Designing a nanobody against a Streptomyces PqqD family chaperone

The site on this target poses a problem of mixed chemistry. Greasy leucine and tryptophan side chains lie among polar and charged groups, on a surface built from both helices and strands. A binder has to cover the oily parts while leaving buried polar groups with hydrogen-bond partners, and its loops have to fit the space available.

The target is a lasso peptide biosynthesis PqqD family chaperone from Streptomyces, and the sequence may represent just one domain of it: MPLSVSLAPDITSTRTPGGMILLNTRTGRYWQLNETGALILEHLLAGGSCTSAVAELRIRHPEAADRVEADTKALLSSLKSAKLVTS

The starting binder is a nanobody of 126 residues: EVQLVESGGGLVQPGGSLRLSCAASGRTSSIYSMAWFRQAPGQEREFVAGIILAFSFSLYADSVRGRFTNSRDNSKNTLYLQMNSLRAEDTAVYYCAASTERSPDIDYEPSDYDYWGQGTLVTVSS

Residues are numbered sequentially along each chain, without an antibody numbering scheme. Every structure here, and every gain, loss or tie, is a computed estimate and not a measurement.

In the starting model, Phe55 and Phe57 of the binder's CDR2 loop cover hydrophobic parts of the site, while CDR3 lies along the helix that runs through the target's Asp71 and Ser77. Each design below makes one substitution in the working design, meaning the best so far, and is compared with it.

1. What does S58I do in the binder's CDR2? The design ranks lower than the start. Ser58 only grazes the target's Trp31, and with isoleucine the model cannot place the binder reliably. A bulkier, branched side chain may crowd this stretch of the loop, though such a faint original contact explains little. Ser58 stays.

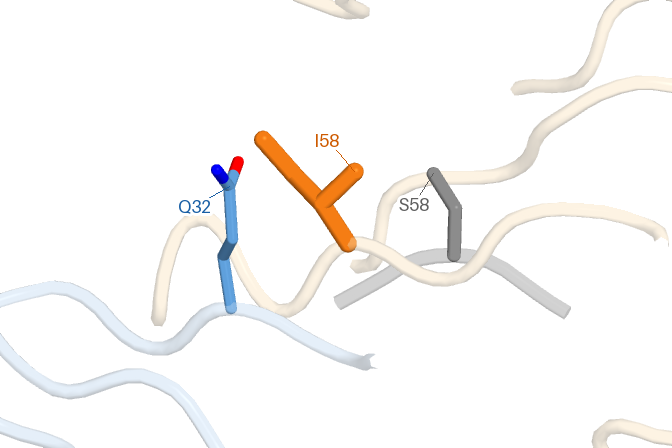
S58I near the target's Gln32, with the old side chain gray, the new one orange and target residues blue, as in all the close-ups. Each close-up shows one of several predicted models, with close polar atoms joined by dashes; some don't hold up in repeat predictions, and the text doesn't count them.

2. How does F55H, also in CDR2, compare? It scores far below the working design. Phe55 makes a backbone-to-backbone hydrogen bond with the target's Asn34, and its ring rests against Thr36, Gly37, Ile40, Asp71 and Leu75. Histidine gives no dependable complex. Its smaller, more polar ring is probably a poor match for this largely nonpolar hollow.

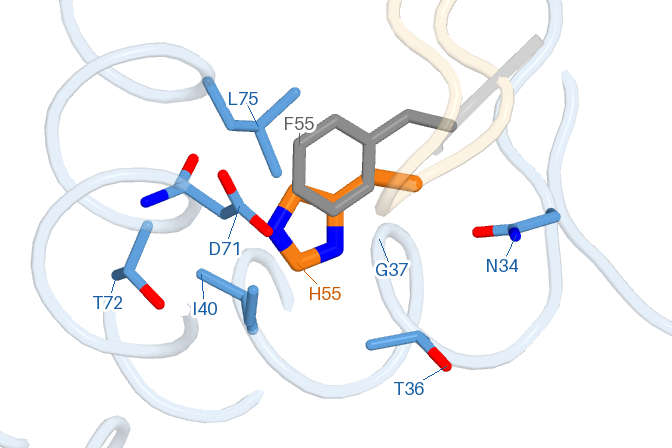
F55H among the target's Asn34, Thr36, Gly37, Ile40, Asp71 and Leu75.

3. What happens with F55V? By the model, this design is far less likely to bind, and its position on the target is uncertain. Valine is hydrophobic but short, and it branches next to the backbone. It presumably cannot reach across the surface that the ring covers, from the target's Gly37 to Leu75. Phe55 stays.

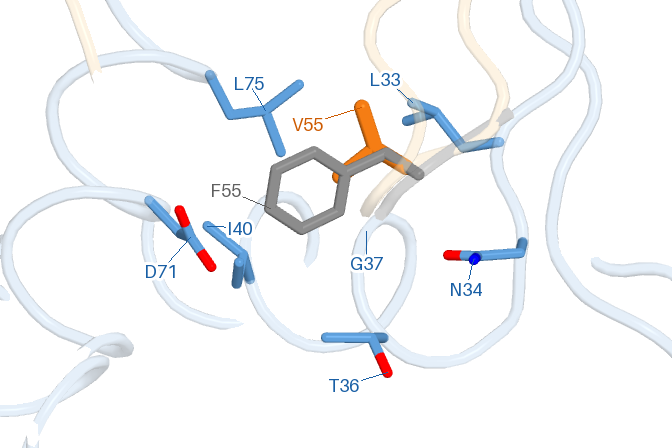
F55V laid onto the earlier design's pose, near the target's Asn34, Gly37, Ile40 and Leu75.

4. Where does F57W, further along CDR2, rank? It ranks far worse. Phe57 nestles among the target's Trp31, Leu33, Ser78, Leu79 and Leu84, a mostly hydrophobic pocket between strand and helix. With tryptophan, no trustworthy arrangement emerges. The double ring is plausibly too large for a space that suits phenylalanine, so Phe57 is kept.

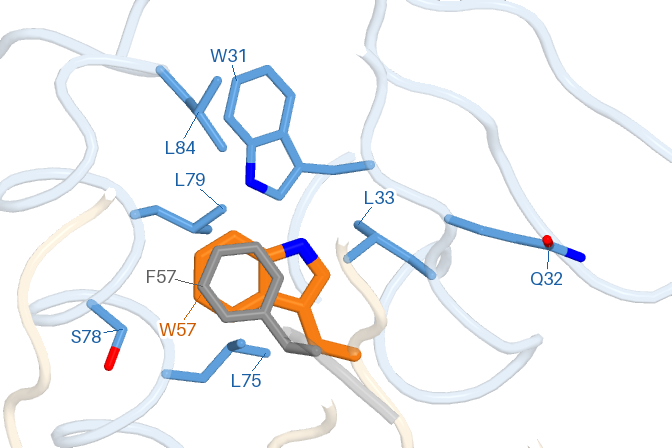
F57W surrounded by the target's Trp31, Leu33, Ser78, Leu79 and Leu84.

5. How does P104W fare in CDR3? The design scores far below the start. The backbone of Pro104 accepts a hydrogen bond from the target's Ser77, whereas the tryptophan variant has no well-defined placement. Proline restricts the backbone, so replacing it may loosen the loop while also adding bulk beside the helix.

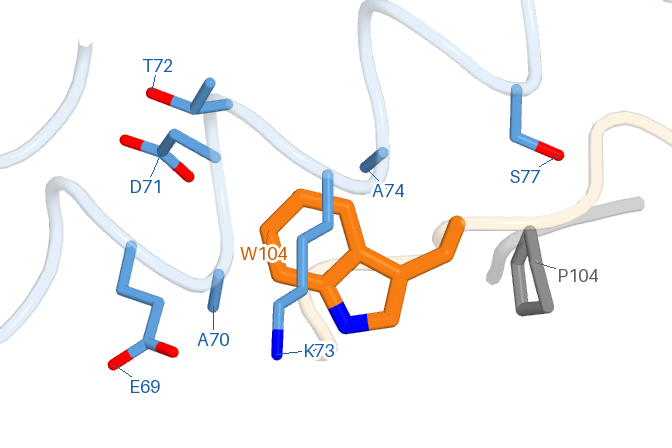
P104W laid onto the earlier design's pose, beside target residues including Asp71, Ala74 and Ser77.

6. What comes of D107E in CDR3? This design ranks higher and becomes the working design. Neither aspartate nor the slightly longer glutamate holds a steady contact with the target, so the changes lie elsewhere. The binder's Ser58 gains a backbone-to-backbone hydrogen bond with the target's Gln32, while its Leu59 and Tyr60 settle against the target's Arg29 and Tyr30. The binder's Ala54 loses its hydrogen bond to Asn34, and its Arg65 and Arg102 lose their packing on Arg29 and Ala70, respectively. A better fit along the target's strand may account for the gain, but the contacts do not show how Glu107 brings it about.

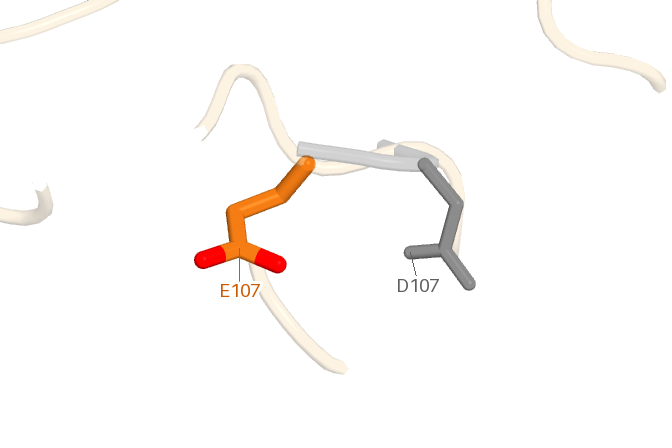
D107E with the old binder laid onto the new pose, and no target residue close enough to draw.

7. What is the effect of D105E, in the same loop? It ranks about level with the working design. The binder's Asp105 hydrogen-bonds to the target's Ser81, and glutamate does likewise. The serine hydroxyl seems to accept a carboxylate on either length of side chain. With nothing gained, Asp105 remains.

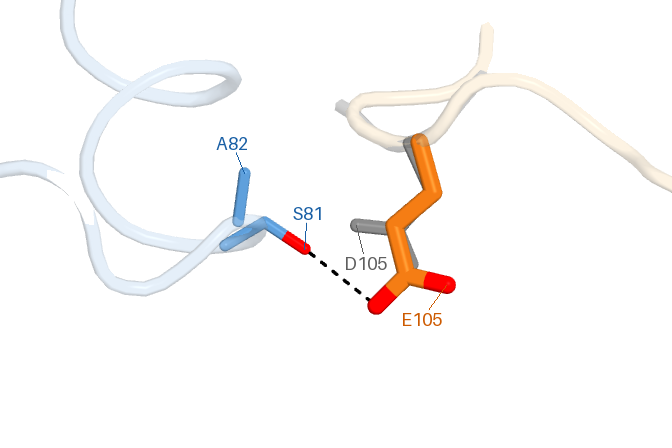
D105E beside the target's Ser81 and Ala82.

8. How does S56Y in CDR2 turn out? The model rates it far less likely to bind. Ser56 sits against the target's Asn34, between the binder's two phenylalanines. With tyrosine there, the model finds no convincing way to dock the binder, which suggests that this part of the loop has little room for a ring.

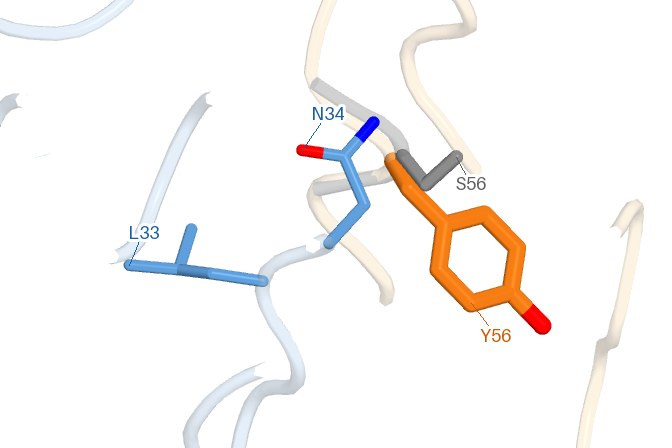
S56Y next to the target's Leu33 and Asn34.

9. What does F55L do to the working design? The result ranks far lower. Phe55 now touches the target's Leu57 and Thr72 as well as its earlier partners, and the leucine variant cannot be placed with confidence. Leucine keeps the greasy character but lacks the broad, flat face, so hydrophobicity alone appears insufficient in this version of the loop.

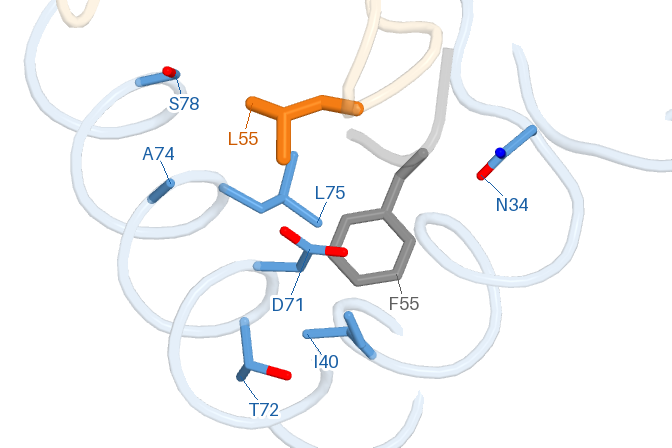
F55L near the target's Asn34, Ile40, Asp71, Thr72 and Leu75.

10. Where does F55G leave the design? It scores far below the working design, with no reliable complex. Glycine removes the whole side chain that lies against the target's Gly37, Ile40 and Leu75, and it makes the backbone more flexible. In the loop as it stands, nothing seems to make up for that lost packing.

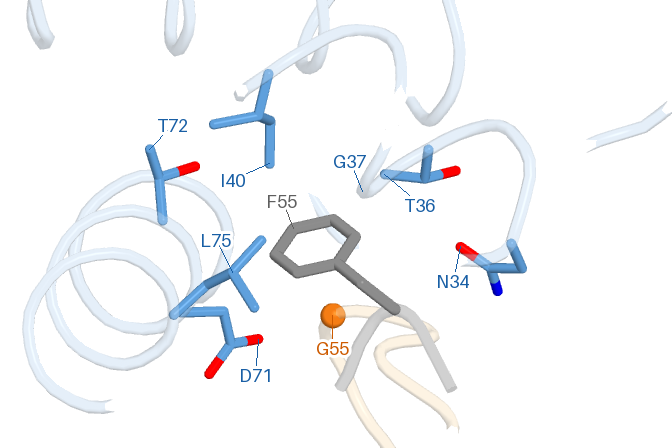
F55G with the target's Asn34, Gly37, Ile40, Asp71 and Leu75.

11. How does S29A in CDR1 compare? The two designs score about the same. Neither serine nor alanine at this binder position makes a lasting contact with the target, so removing the hydroxyl appears to matter little. Ser29 is retained.

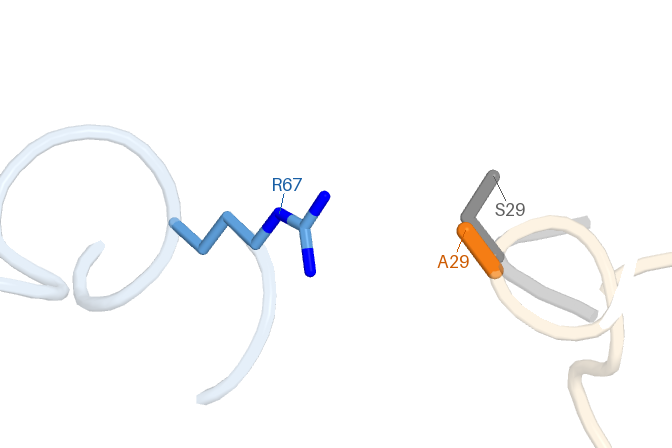
S29A with the target's Arg67.

12. What does F55H do now that Glu107 is present? It ranks far worse than the working design, though this time its contacts can be read. His55 keeps the backbone hydrogen bond with the target's Asn34, still touches Gly37, Asp71 and Leu75, and adds hydrogen bonds to Thr36 and the backbone of Asp71. It gives up the ring's contacts with the target's Ile40, Leu57 and Thr72, and the binder's Phe57 slips off Leu79. The new polar bonds apparently do not repay the lost packing.

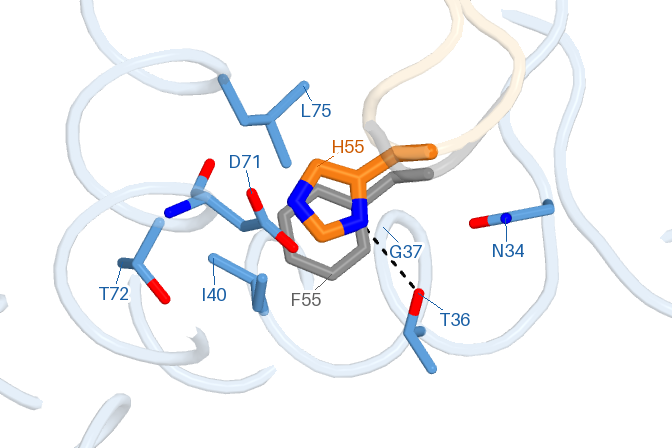
F55H among the target's Asn34, Thr36, Ile40, Asp71, Thr72 and Leu75.

13. How does S56I fare? Its score falls far below that of the working design. Serine fits against the target's Asn34, but isoleucine leaves the binder without a settled position. Tyrosine and isoleucine differ in shape and chemistry, yet both are larger than serine, which points to crowding as a shared cause.

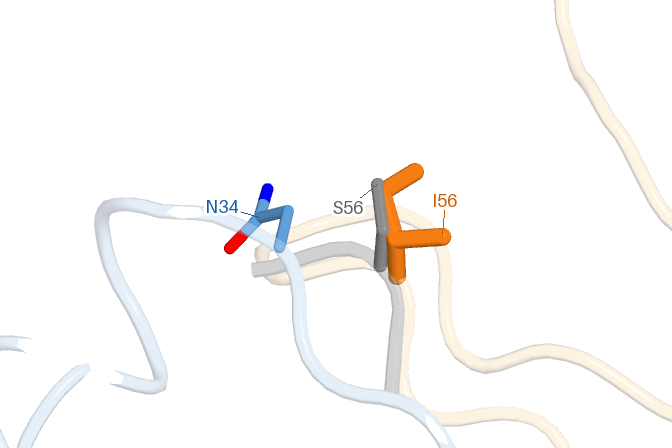
S56I beside the target's Asn34.

14. What follows from D105N in CDR3? The design ranks lower, although asparagine keeps the hydrogen bond to the target's Ser81. The binder's Pro104 comes off Ser81, its Arg65 leaves Gly28, and its Tyr108 loses a hydrogen bond to Arg29. In exchange, the binder's Tyr32 meets Ala74, and its Arg102 touches Ala70 and forms a salt bridge with Asp71. Since glutamate is tolerated here, the negative charge may help to position the loop. Asp105 stays.

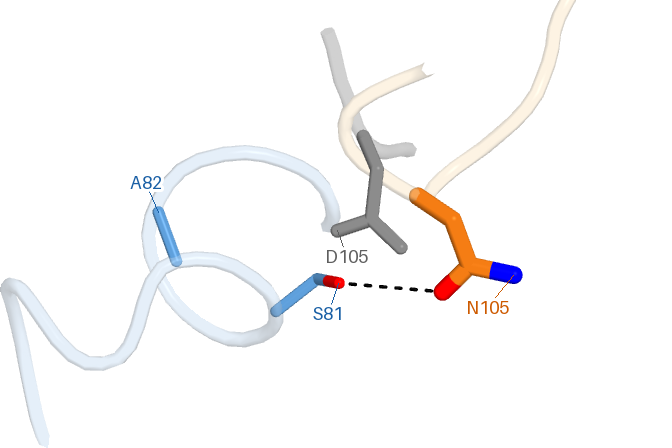
D105N next to the target's Ser81 and Ala82.

15. Where does P104M rank? It ranks far worse. In the working design, Pro104 lies against the target's Ser77 and Ser81, and its backbone hydrogen-bonds to Ser78. Methionine, like tryptophan, yields no dependable complex. Both results fit the idea that a compact, rigid residue holds CDR3 close to this helix.

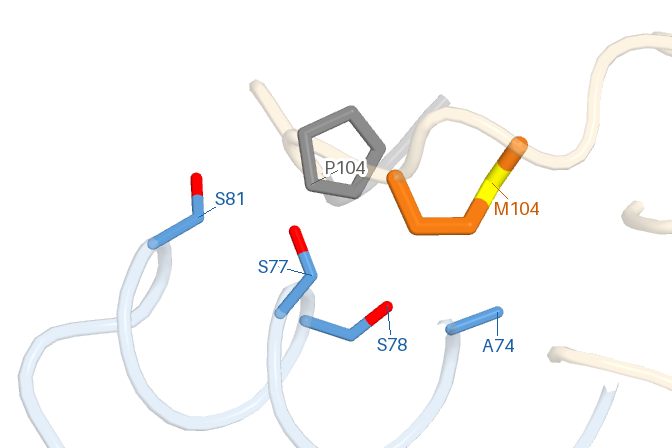
P104M alongside the target's Ala74, Ser77, Ser78 and Ser81.

16. What about S103L, one position earlier in CDR3? By the model, it is far less likely to bind. Ser103 just brushes the target's Ser78, and leucine finds no steady partner. The binder's Pro104 also loses its hydrogen bond to Ser78 and its packing on Ser81, while Asp105 loses its own bond to Ser81. The larger side chain probably displaces this whole segment from the helix.

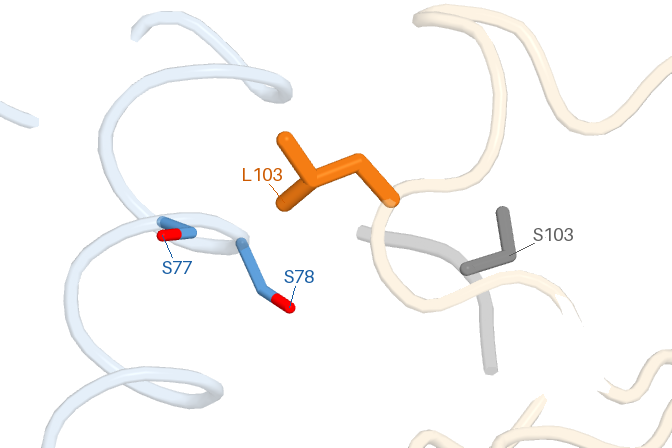
S103L near the target's Ser77 and Ser78.

17. How does Y108F in CDR3 compare? It scores below the working design. Tyr108 hydrogen-bonds to the target's Arg29, while phenylalanine, lacking the hydroxyl, keeps no steady contact. The binder's Ser58 loses its backbone bond with Gln32, its Tyr60 leaves Tyr30, and its Phe57 leaves Ser78. Its Tyr32 and Arg102 gain contact with Ala74, but its Arg65 comes close to the like-charged Arg29. The hydroxyl may help hold the binder against the strand, and Tyr108 is kept.

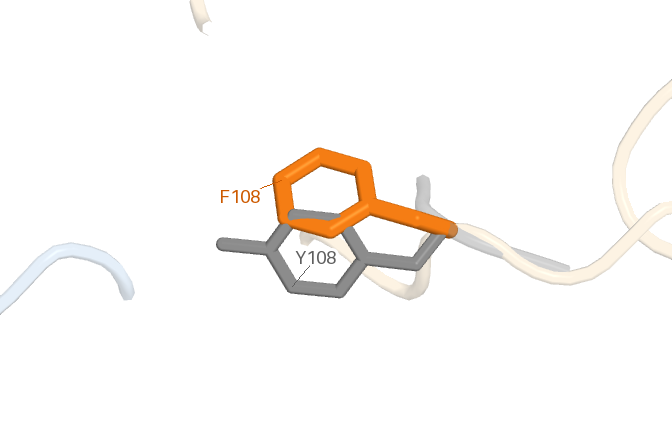
Y108F with the old binder laid onto the new pose, and no target residue near enough to draw.

18. What does S56G do in CDR2? It ranks better and becomes the working design, with Glu107 carried along. Where serine presses on the target's Asn34, glycine only skims Gln32, Leu33 and Asn34. The binder's Ala54 regains its backbone hydrogen bond to Asn34, and its Arg102 gains packing on Ala70 and a salt bridge with Asp71. Packing is lost between the binder's Ala54, Leu59 and Pro104 and the target's Asp71, Arg29 and Ser81, respectively. Together with the tyrosine and isoleucine results, this suggests a tight spot that favors the smallest, most flexible residue.

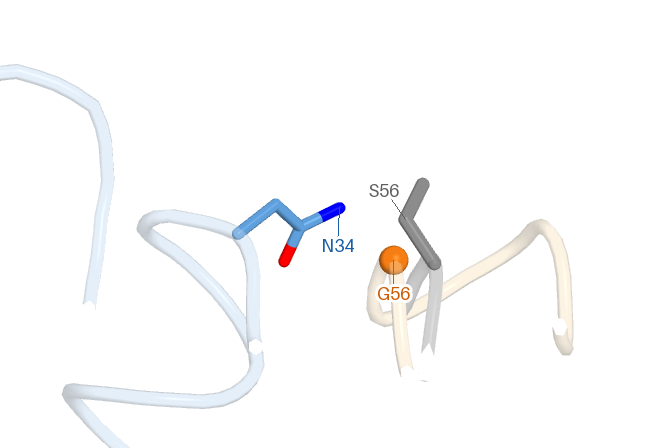
S56G beside the target's Asn34.

19. What does F55G do with Gly56 in place? The design scores above the working design and replaces it. Gly55 keeps the backbone-to-backbone hydrogen bond with the target's Asn34 but gives up all the ring's packing. The binder's Ala54 returns to Asp71, its Leu59 returns to Arg29, and the backbone of its Gly66 gains a hydrogen bond to Tyr30. Lost are the bond from Ala54 to the target's Asn34, a salt bridge from the binder's Asp62 to Arg29, and the contact of its Arg102 with Ala70. The same substitution ranks far lower in design 10, and the only difference is Ser56 versus Gly56. Two adjacent glycines may let the loop settle without the ring, although the contacts do not fully explain the reversal.

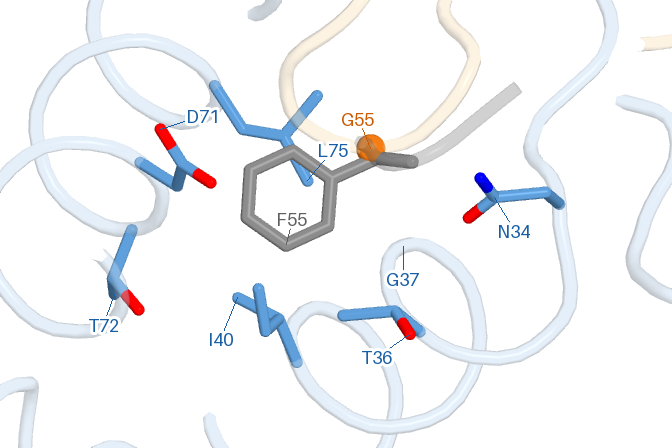
F55G with the target's Asn34, Thr36, Gly37, Ile40, Asp71 and Leu75.

The best design overall carries D107E, S56G and F55G. It ranks far above the start, and its interface is predicted with confidence.

Its sequence is: EVQLVESGGGLVQPGGSLRLSCAASGRTSSIYSMAWFRQAPGQEREFVAGIILAGGFSLYADSVRGRFTNSRDNSKNTLYLQMNSLRAEDTAVYYCAASTERSPDIEYEPSDYDYWGQGTLVTVSS

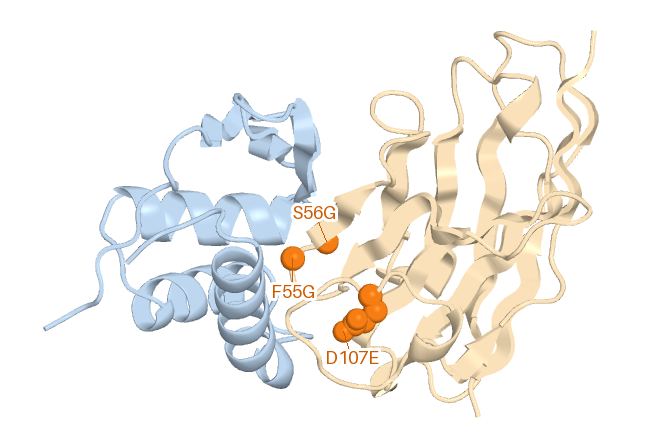
The whole final complex, with the target pale blue, the binder pale orange and the side chains that differ from the start as orange spheres.

What does this target want from a binder? The predictions favor phenylalanine at binder position 57, filling the pocket formed by the target's Trp31, Leu33, Leu75, Ser78, Leu79 and Leu84. Around it, they favor backbone pairing, from the binder's Gly55 to the target's Asn34 and from Ser58 to Gln32. The binder's Leu59, Tyr60, Arg65 and Gly66 extend the interface along the target's strand from Gly28 to Gln32.

Positions 55 and 56 are best chosen together. With serine at 56, the model prefers phenylalanine at 55 to every alternative tried. Glycine at 56 ranks higher, and in its presence glycine at 55 ranks higher still.

In CDR3, the predictions favor a small residue at 103, proline at 104 against the target's serine-rich helix, and an acidic side chain at 105 to hydrogen-bond with Ser81. They also prefer glutamate at 107 and tyrosine at 108, although neither is among the final contacts. The changes to avoid, by the model, are added bulk at binder positions 56, 57, 58, 103 and 104, and loss of the charge at 105 or the hydroxyl at 108.